Researcher: What is the target?

Modeller: A cupin domain-containing protein from Actinomycetes, possibly a single domain of it. The site spans helices, strands and loops, including the C-terminal tail. The structures are computed, as is every judgement of whether a swap strengthens, weakens or maintains binding.

Researcher: The target sequence is: MSYPESVYFGDTGETIATLRPATGEADILMESGVRVSYLTTAAQSAGEFGLYRWDFGDQATGPAPHFHRSISESFFVLSGIVTLFDGAQEHETGPGDFLFVPKGGIHSFRNDHGPASMLILFTPGAPREGYFELLGEVAAGRLAFTPEEWVAICKDNDQFYPDTAPR

The starting nanobody, numbered sequentially along its chain, is: EVQLVESGGGLVQPGGSLRLSCVGSGRNFELYIMGWYRQAPGQEPEFLARIWITGNTRYADSVKGRFTISRDLAKSTVYLQMDYLKPEDTAVYYCNAESLLFGGEAWGQGTQVTVSS

Computed backbone of the complex, before any changes:
Amino acid sequence: MSYPESVYFGDTGETIATLRPATGEADILMESGVRVSYLTTAAQSAGEFGLYRWDFGDQATGPAPHFHRSISESFFVLSGIVTLFDGAQEHETGPGDFLFVPKGGIHSFRNDHGPASMLILFTPGAPREGYFELLGEVAAGRLAFTPEEWVAICKDNDQFYPDTAPR
Amino acid sequence: EVQLVESGGGLVQPGGSLRLSCVGSGRNFELYIMGWYRQAPGQEPEFLARIWITGNTRYADSVKGRFTISRDLAKSTVYLQMDYLKPEDTAVYYCNAESLLFGGEAWGQGTQVTVSS
Repeated sequence: MSYPESVYFGDTGETIATLRPATGEADILMESGVRVSYLTTAAQSAGEFGLYRWDFGDQATGPAPHFHRSISESFFVLSGIVTLFDGAQEHETGPGDFLFVPKGGIHSFRNDHGPASMLILFTPGAPREGYFELLGEVAAGRLAFTPEEWVAICKDNDQFYPDTAPR
Repeated sequence: EVQLVESGGGLVQPGGSLRLSCVGSGRNFELYIMGWYRQAPGQEPEFLARIWITGNTRYADSVKGRFTISRDLAKSTVYLQMDYLKPEDTAVYYCNAESLLFGGEAWGQGTQVTVSS
């Protein structure tokens, strides 16, 4: 196995890193108290990855078990307890715990034990921002869609649900 | 988010029929994937039937042809029609909802079904 082909051909290292301070405002605040911060988007990484901080509030929240066909997803717990489903069993995970979910892996996450925080990494990068923003708007009642529209939205955002209950 | 209450359980003779109901309360009921499970004492929950947000259904092989899941979105209710009941169908039956909107998962408290002569 070799490194990817070179894509930077300058000699001075003139490209500039970007700092995102922890003290900034979240990009999304959901009514449930969830805050989502866009640490690096697919646009910023030229499609290489997306990295988000997911801060849960007091209300228990999380998606139904699902899988992705084009992206992998990883979780790194920063604080509190996050219930992570790995496709076979649930784990109550704490700071420093990590779960890698390959493409096709069934997974879910919930904050069953109060406030918590984690990083979510997607590889390759995908436009997840719009999907997260849409979910927040619909949950708040500011947007509504028919079931048929939701099927299309899920497909367009690489969100697929298993035929049977995996838990 | 959503809260679920099952009803319709009871005692029924072998070969009989029973219809369970699960009434949901809360917003966006139509965006929950709904399902029915059962659990006999000392056993893991058994998946029975699932109804997707567009109305598509799936059944466990053990009940296919005998059980039918359906829903009435106007009443925020999902049903399980159980026909040709057998003693081995005796269990507590649970309704389940899984949110597309990060509302988590909800379970009802269960309703007892007993199939006995």

That is our first template, the design each candidate is built from and compared with. Do L101K and F102L in CDR3 together make it a better binder?

Modeller: No, a far worse one, by prediction. In the template, L101 rests against target V138, A139 and W150, and F102 against target M30, W54, P63 and L135. The candidate has no reliable pose. Burying lysine's charge could be costly, but this pair can't separate the swaps.

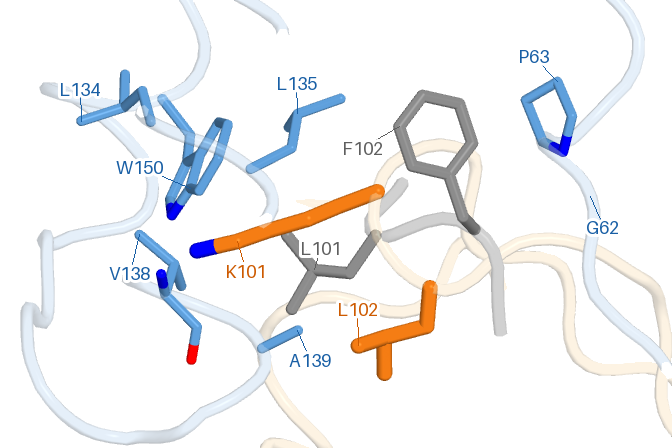
L101K and F102L overlaid on the template's pose near target P63, L135, V138 and W150, with old side chains gray, new ones orange and target residues blue. Only one of the repeated predictions is pictured each time, with dashes for its possible hydrogen bonds; the description keeps to bonds found in a majority of the models.

Researcher: Do I53F in CDR2 and E98Y in CDR3 compromise recognition?

Modeller: Yes, predicted recognition suffers badly. Binder I53 lies against target P147 and W150, and binder E98 against target A64. Either new ring might crowd its neighbours, but no dependable pose shows which, if either, does.

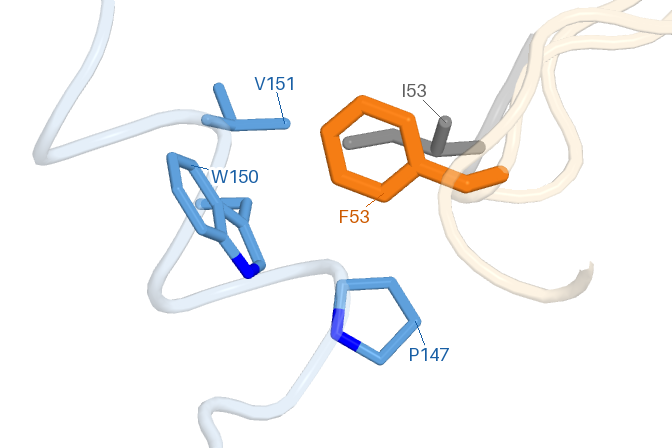
I53F overlaid on the template's pose beside target P147, W150 and V151.

Researcher: Does E98D alone tend to improve or spoil binding?

Modeller: Neither, in the predictions. The shorter acid still touches target A64 and gains a salt bridge to target R167. Meanwhile, binder R50 loses its hydrogen bond to target T164, and binder T54 leaves target P147. These changes may cancel, and the template stays.

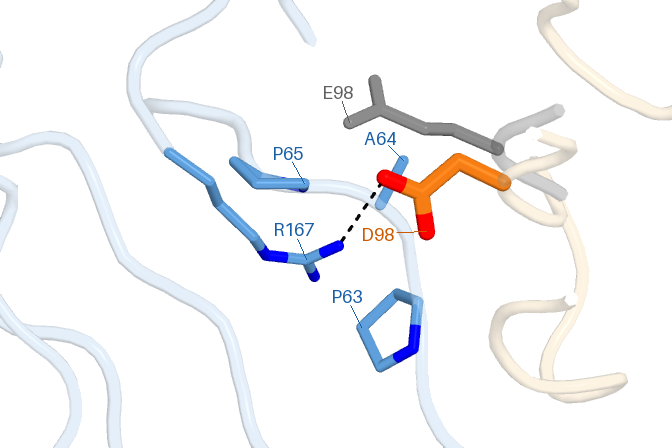
E98D with target A64, P65 and R167.

Researcher: Would you expect T54S in CDR2 to help engage the target?

Modeller: No, it should hinder engagement. Binder T54 sits against target P147, and serine lacks its methyl group. Lost nonpolar contact is a plausible cause, though the new pose is uncertain.

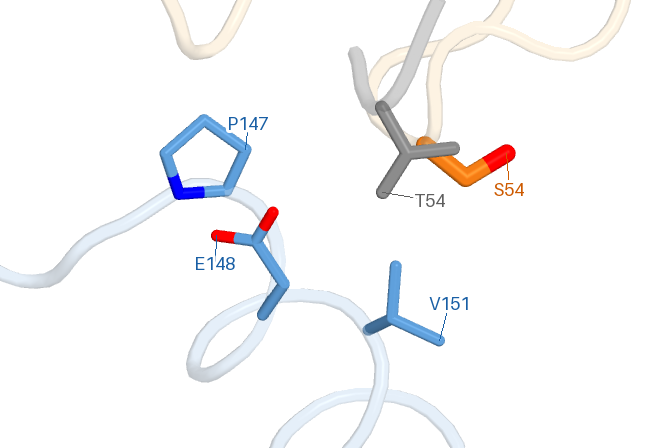
T54S near target P147, E148 and V151.

Researcher: Does pairing T54S with R58K, also in CDR2, make a better binder?

Modeller: No, a worse one is predicted, again without a trustworthy pose. Binder R58 lies along target D163 and T164, forming a salt bridge with D163. Lysine keeps the charge, but since T54S is unfavorable alone, R58K can't be blamed.

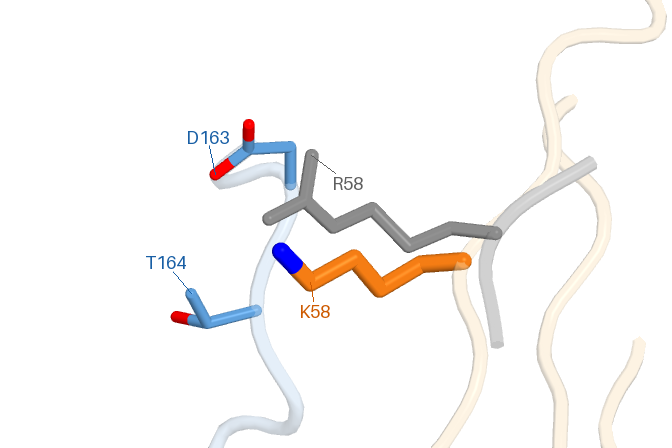
R58K beside target D163 and T164.

Researcher: Does R27K in CDR1 compromise recognition?

Modeller: No, modelled recognition is about the same. Lysine preserves the salt bridge to target E31 and the hydrogen bond to target A139's backbone, losing the bond to A140. The positive charge may matter more than arginine's extra donors. The template stays.

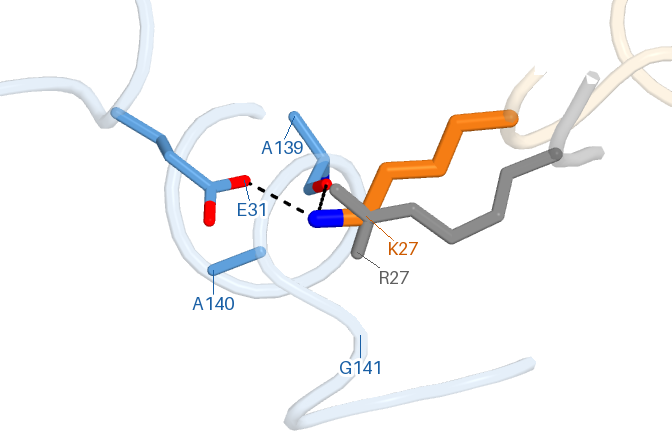
R27K with target E31, A139 and A140.

Researcher: Does F102L by itself improve or spoil binding?

Modeller: It greatly improves predicted binding and becomes the template. Leucine retains the contacts with target M30, W54, P63 and L135 and the backbone hydrogen bond to target G62, and now also presses against G62. Elsewhere, binder E30 reaches target P147, while binder I33 leaves target Y161. A smaller hydrophobic side chain seems to fit this pocket better, which points to L101K as the trouble in the earlier pair.

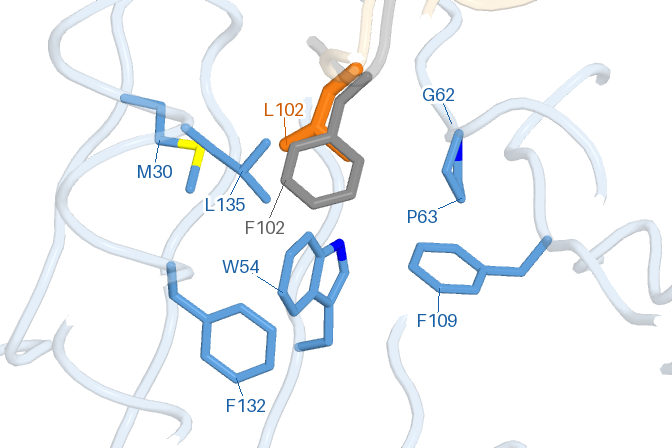
F102L among target M30, W54, G62, P63 and L135.

Researcher: Would you expect G104E in CDR3 to help?

Modeller: No, it should hinder engagement severely. Binder G104 makes a backbone hydrogen bond with target G62. Glutamate loses it and touches target A60 instead. Glycine's small size and flexibility probably let the two backbones meet.

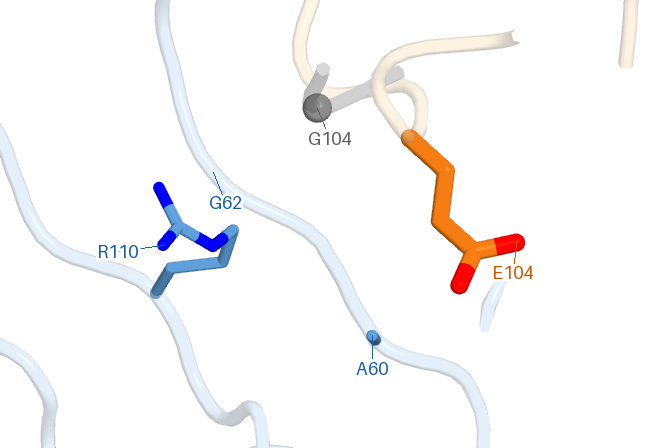
G104E near target A60, G62 and R110.

Researcher: Do L101F and L102F together make a better binder?

Modeller: No, a far worse one, as computed. Binder F101 keeps target W150 but trades V138 and A139 for L135 and C154. Binder F102 abandons target M30, W54, P63 and the G62 bond, instead contacting L135, V138 and A139 and bonding to T61. Binder I53 also loses target P147 and V151. The rings appear to rearrange the loop, though their separate shares are unclear.

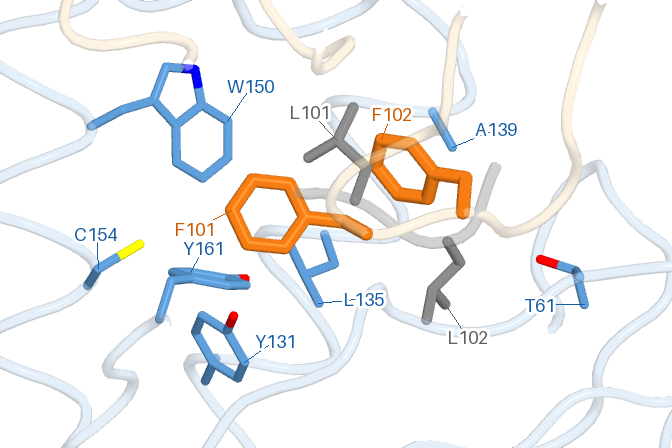
L101F and L102F among target T61, L135, A139, W150 and C154.

Researcher: Does L101W compromise recognition?

Modeller: Yes, heavily, in the model. Tryptophan keeps leucine's contacts with target V138, A139 and W150 and adds L135, while binder R27 loses its bond to target A140. The contacts don't explain so large a drop, though the ring may be too bulky for these helices.

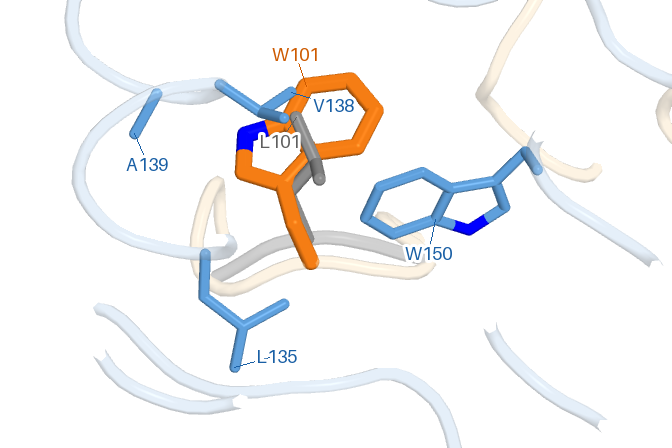
L101W against target L135, V138, A139 and W150.

Researcher: Does L100V in CDR3 improve or spoil binding?

Modeller: It improves predicted binding and is carried forward. Like leucine, valine nestles against target W150 and Y161, but its backbone now hydrogen-bonds to both. Binder L31 also gains contact with target P147. The shorter side chain may let the main chain settle closer.

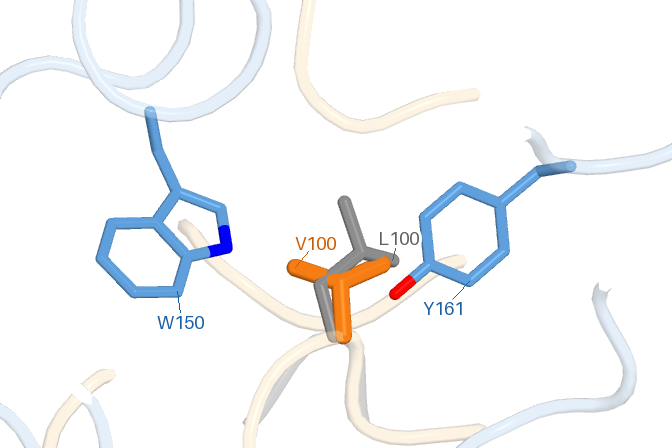
L100V beside target W150 and Y161.

Researcher: Would you expect R58Y to help?

Modeller: No, modelled engagement seems unaffected. In this template, binder R58 simply rests on target T164. Tyrosine does too and extends to A165, while binder W52 gains contact with target Y161. A positive charge seems dispensable here, but the template stays.

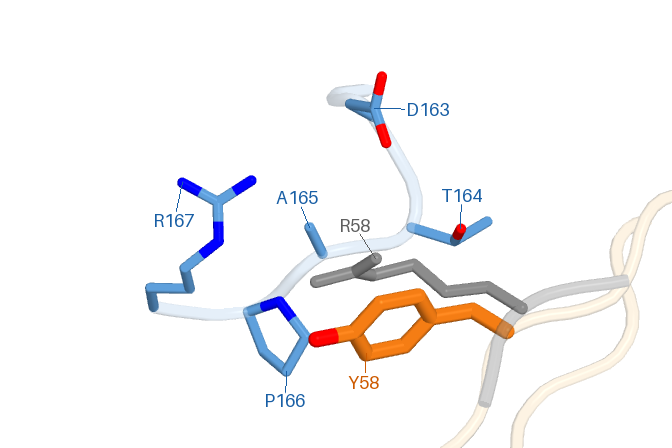
R58Y along target D163, T164 and A165.

Researcher: Do L101M and G103P, both in CDR3, make a better binder?

Modeller: No, a much worse one is predicted, with no credible pose. Binder L101 fits against target L135, V138 and W150, while binder G103 only grazes target A60 and G62. Proline could distort the loop, or methionine could fit less snugly. The pair can't distinguish these.

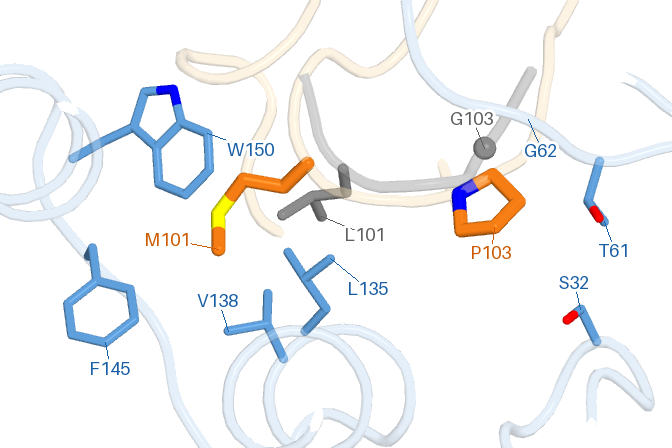
L101M and G103P near target G62, L135, V138 and W150.

Researcher: Does L102T compromise recognition?

Modeller: Yes, it is predicted to. Threonine keeps the backbone bond to target G62 and adds one to R110, but gives up leucine's packing with M30, W54, P63 and L135. The pose shifts, and binder S99 and V100 lose their bonds to target A64 and W150, respectively. Threonine is probably too small and polar for the pocket.

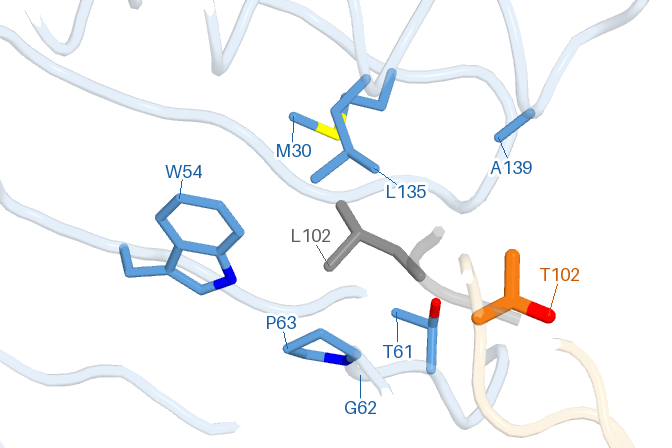
L102T with target M30, W54, G62, P63 and L135.

Researcher: Does R50M in CDR2 improve or spoil binding?

Modeller: It seems to do neither, computationally. Arginine touches target A165, whereas methionine touches P166. Binder E98 and E105 gain salt bridges to target R167, without a net benefit. This position appears tolerant, and the template stays.

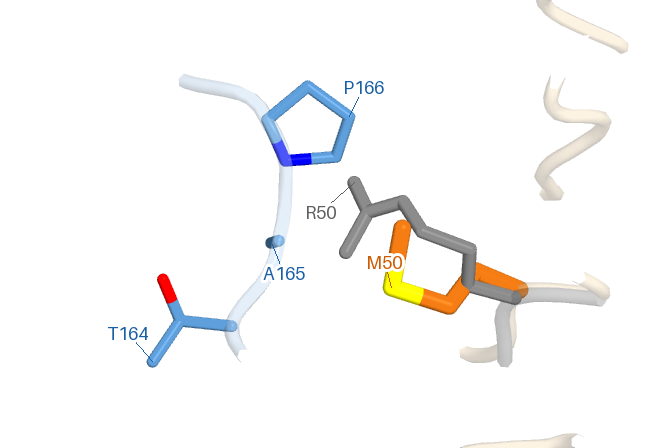
R50M near target T164, A165 and P166.

Researcher: Would you expect T54L and L102I together to help?

Modeller: Yes, they should help, and both are kept. Binder L54 retains threonine's contacts with target P147 and E148 and also reaches V151. Binder I102 keeps target W54 and G62, including the backbone bond, and exchanges M30, P63 and L135 for F109. More nonpolar surface at 54 would fit the serine result, but neither swap can take the credit alone.

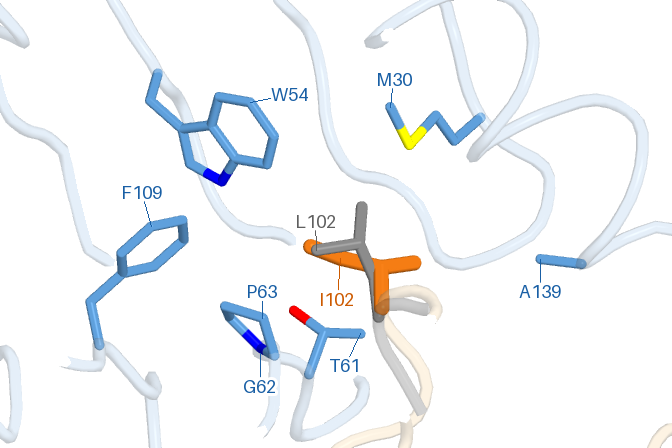
L102I among target M30, W54, G62, P63 and F109.

Researcher: Which design is best overall?

Modeller: That candidate, which differs from the start by T54L, L100V and F102I. It is predicted to bind far better, with a confidently modelled interface.

Its sequence is: EVQLVESGGGLVQPGGSLRLSCVGSGRNFELYIMGWYRQAPGQEPEFLARIWILGNTRYADSVKGRFTISRDLAKSTVYLQMDYLKPEDTAVYYCNAESVLIGGEAWGQGTQVTVSS

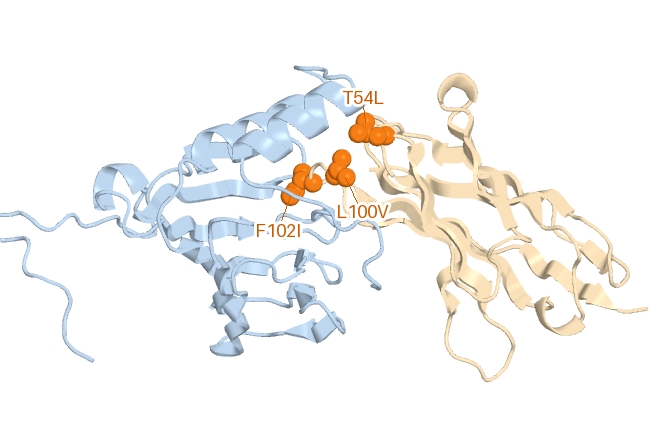
The final complex, with the target pale blue, the binder pale orange and side chains that differ from the start as orange spheres.

Researcher: So what does this target want from a binder?

Modeller: The predictions favor medium-sized aliphatic side chains in CDR3: valine at 100 against target W150 and Y161, leucine at 101 against target L135, V138 and W150, and leucine or isoleucine at 102 beside target W54. They also favor preserving the backbone bonds from binder 102 and G104 to target G62, and from binder S99 to target A64.

In CDR2, the best model puts hydrophobic I53 and L54 against target P147 and V151. In CDR1, either arginine or lysine at 27 pairs with target E31. Binder 50, 58 and 98 tolerate some change without a predicted gain.

The predictions argue against tryptophan at 101, phenylalanine or threonine at 102, glutamate at 104 and serine at 54. Lysine, phenylalanine or methionine at 101, proline at 103, phenylalanine at 53 and tyrosine at 98 also look risky, though each appears only in a paired swap.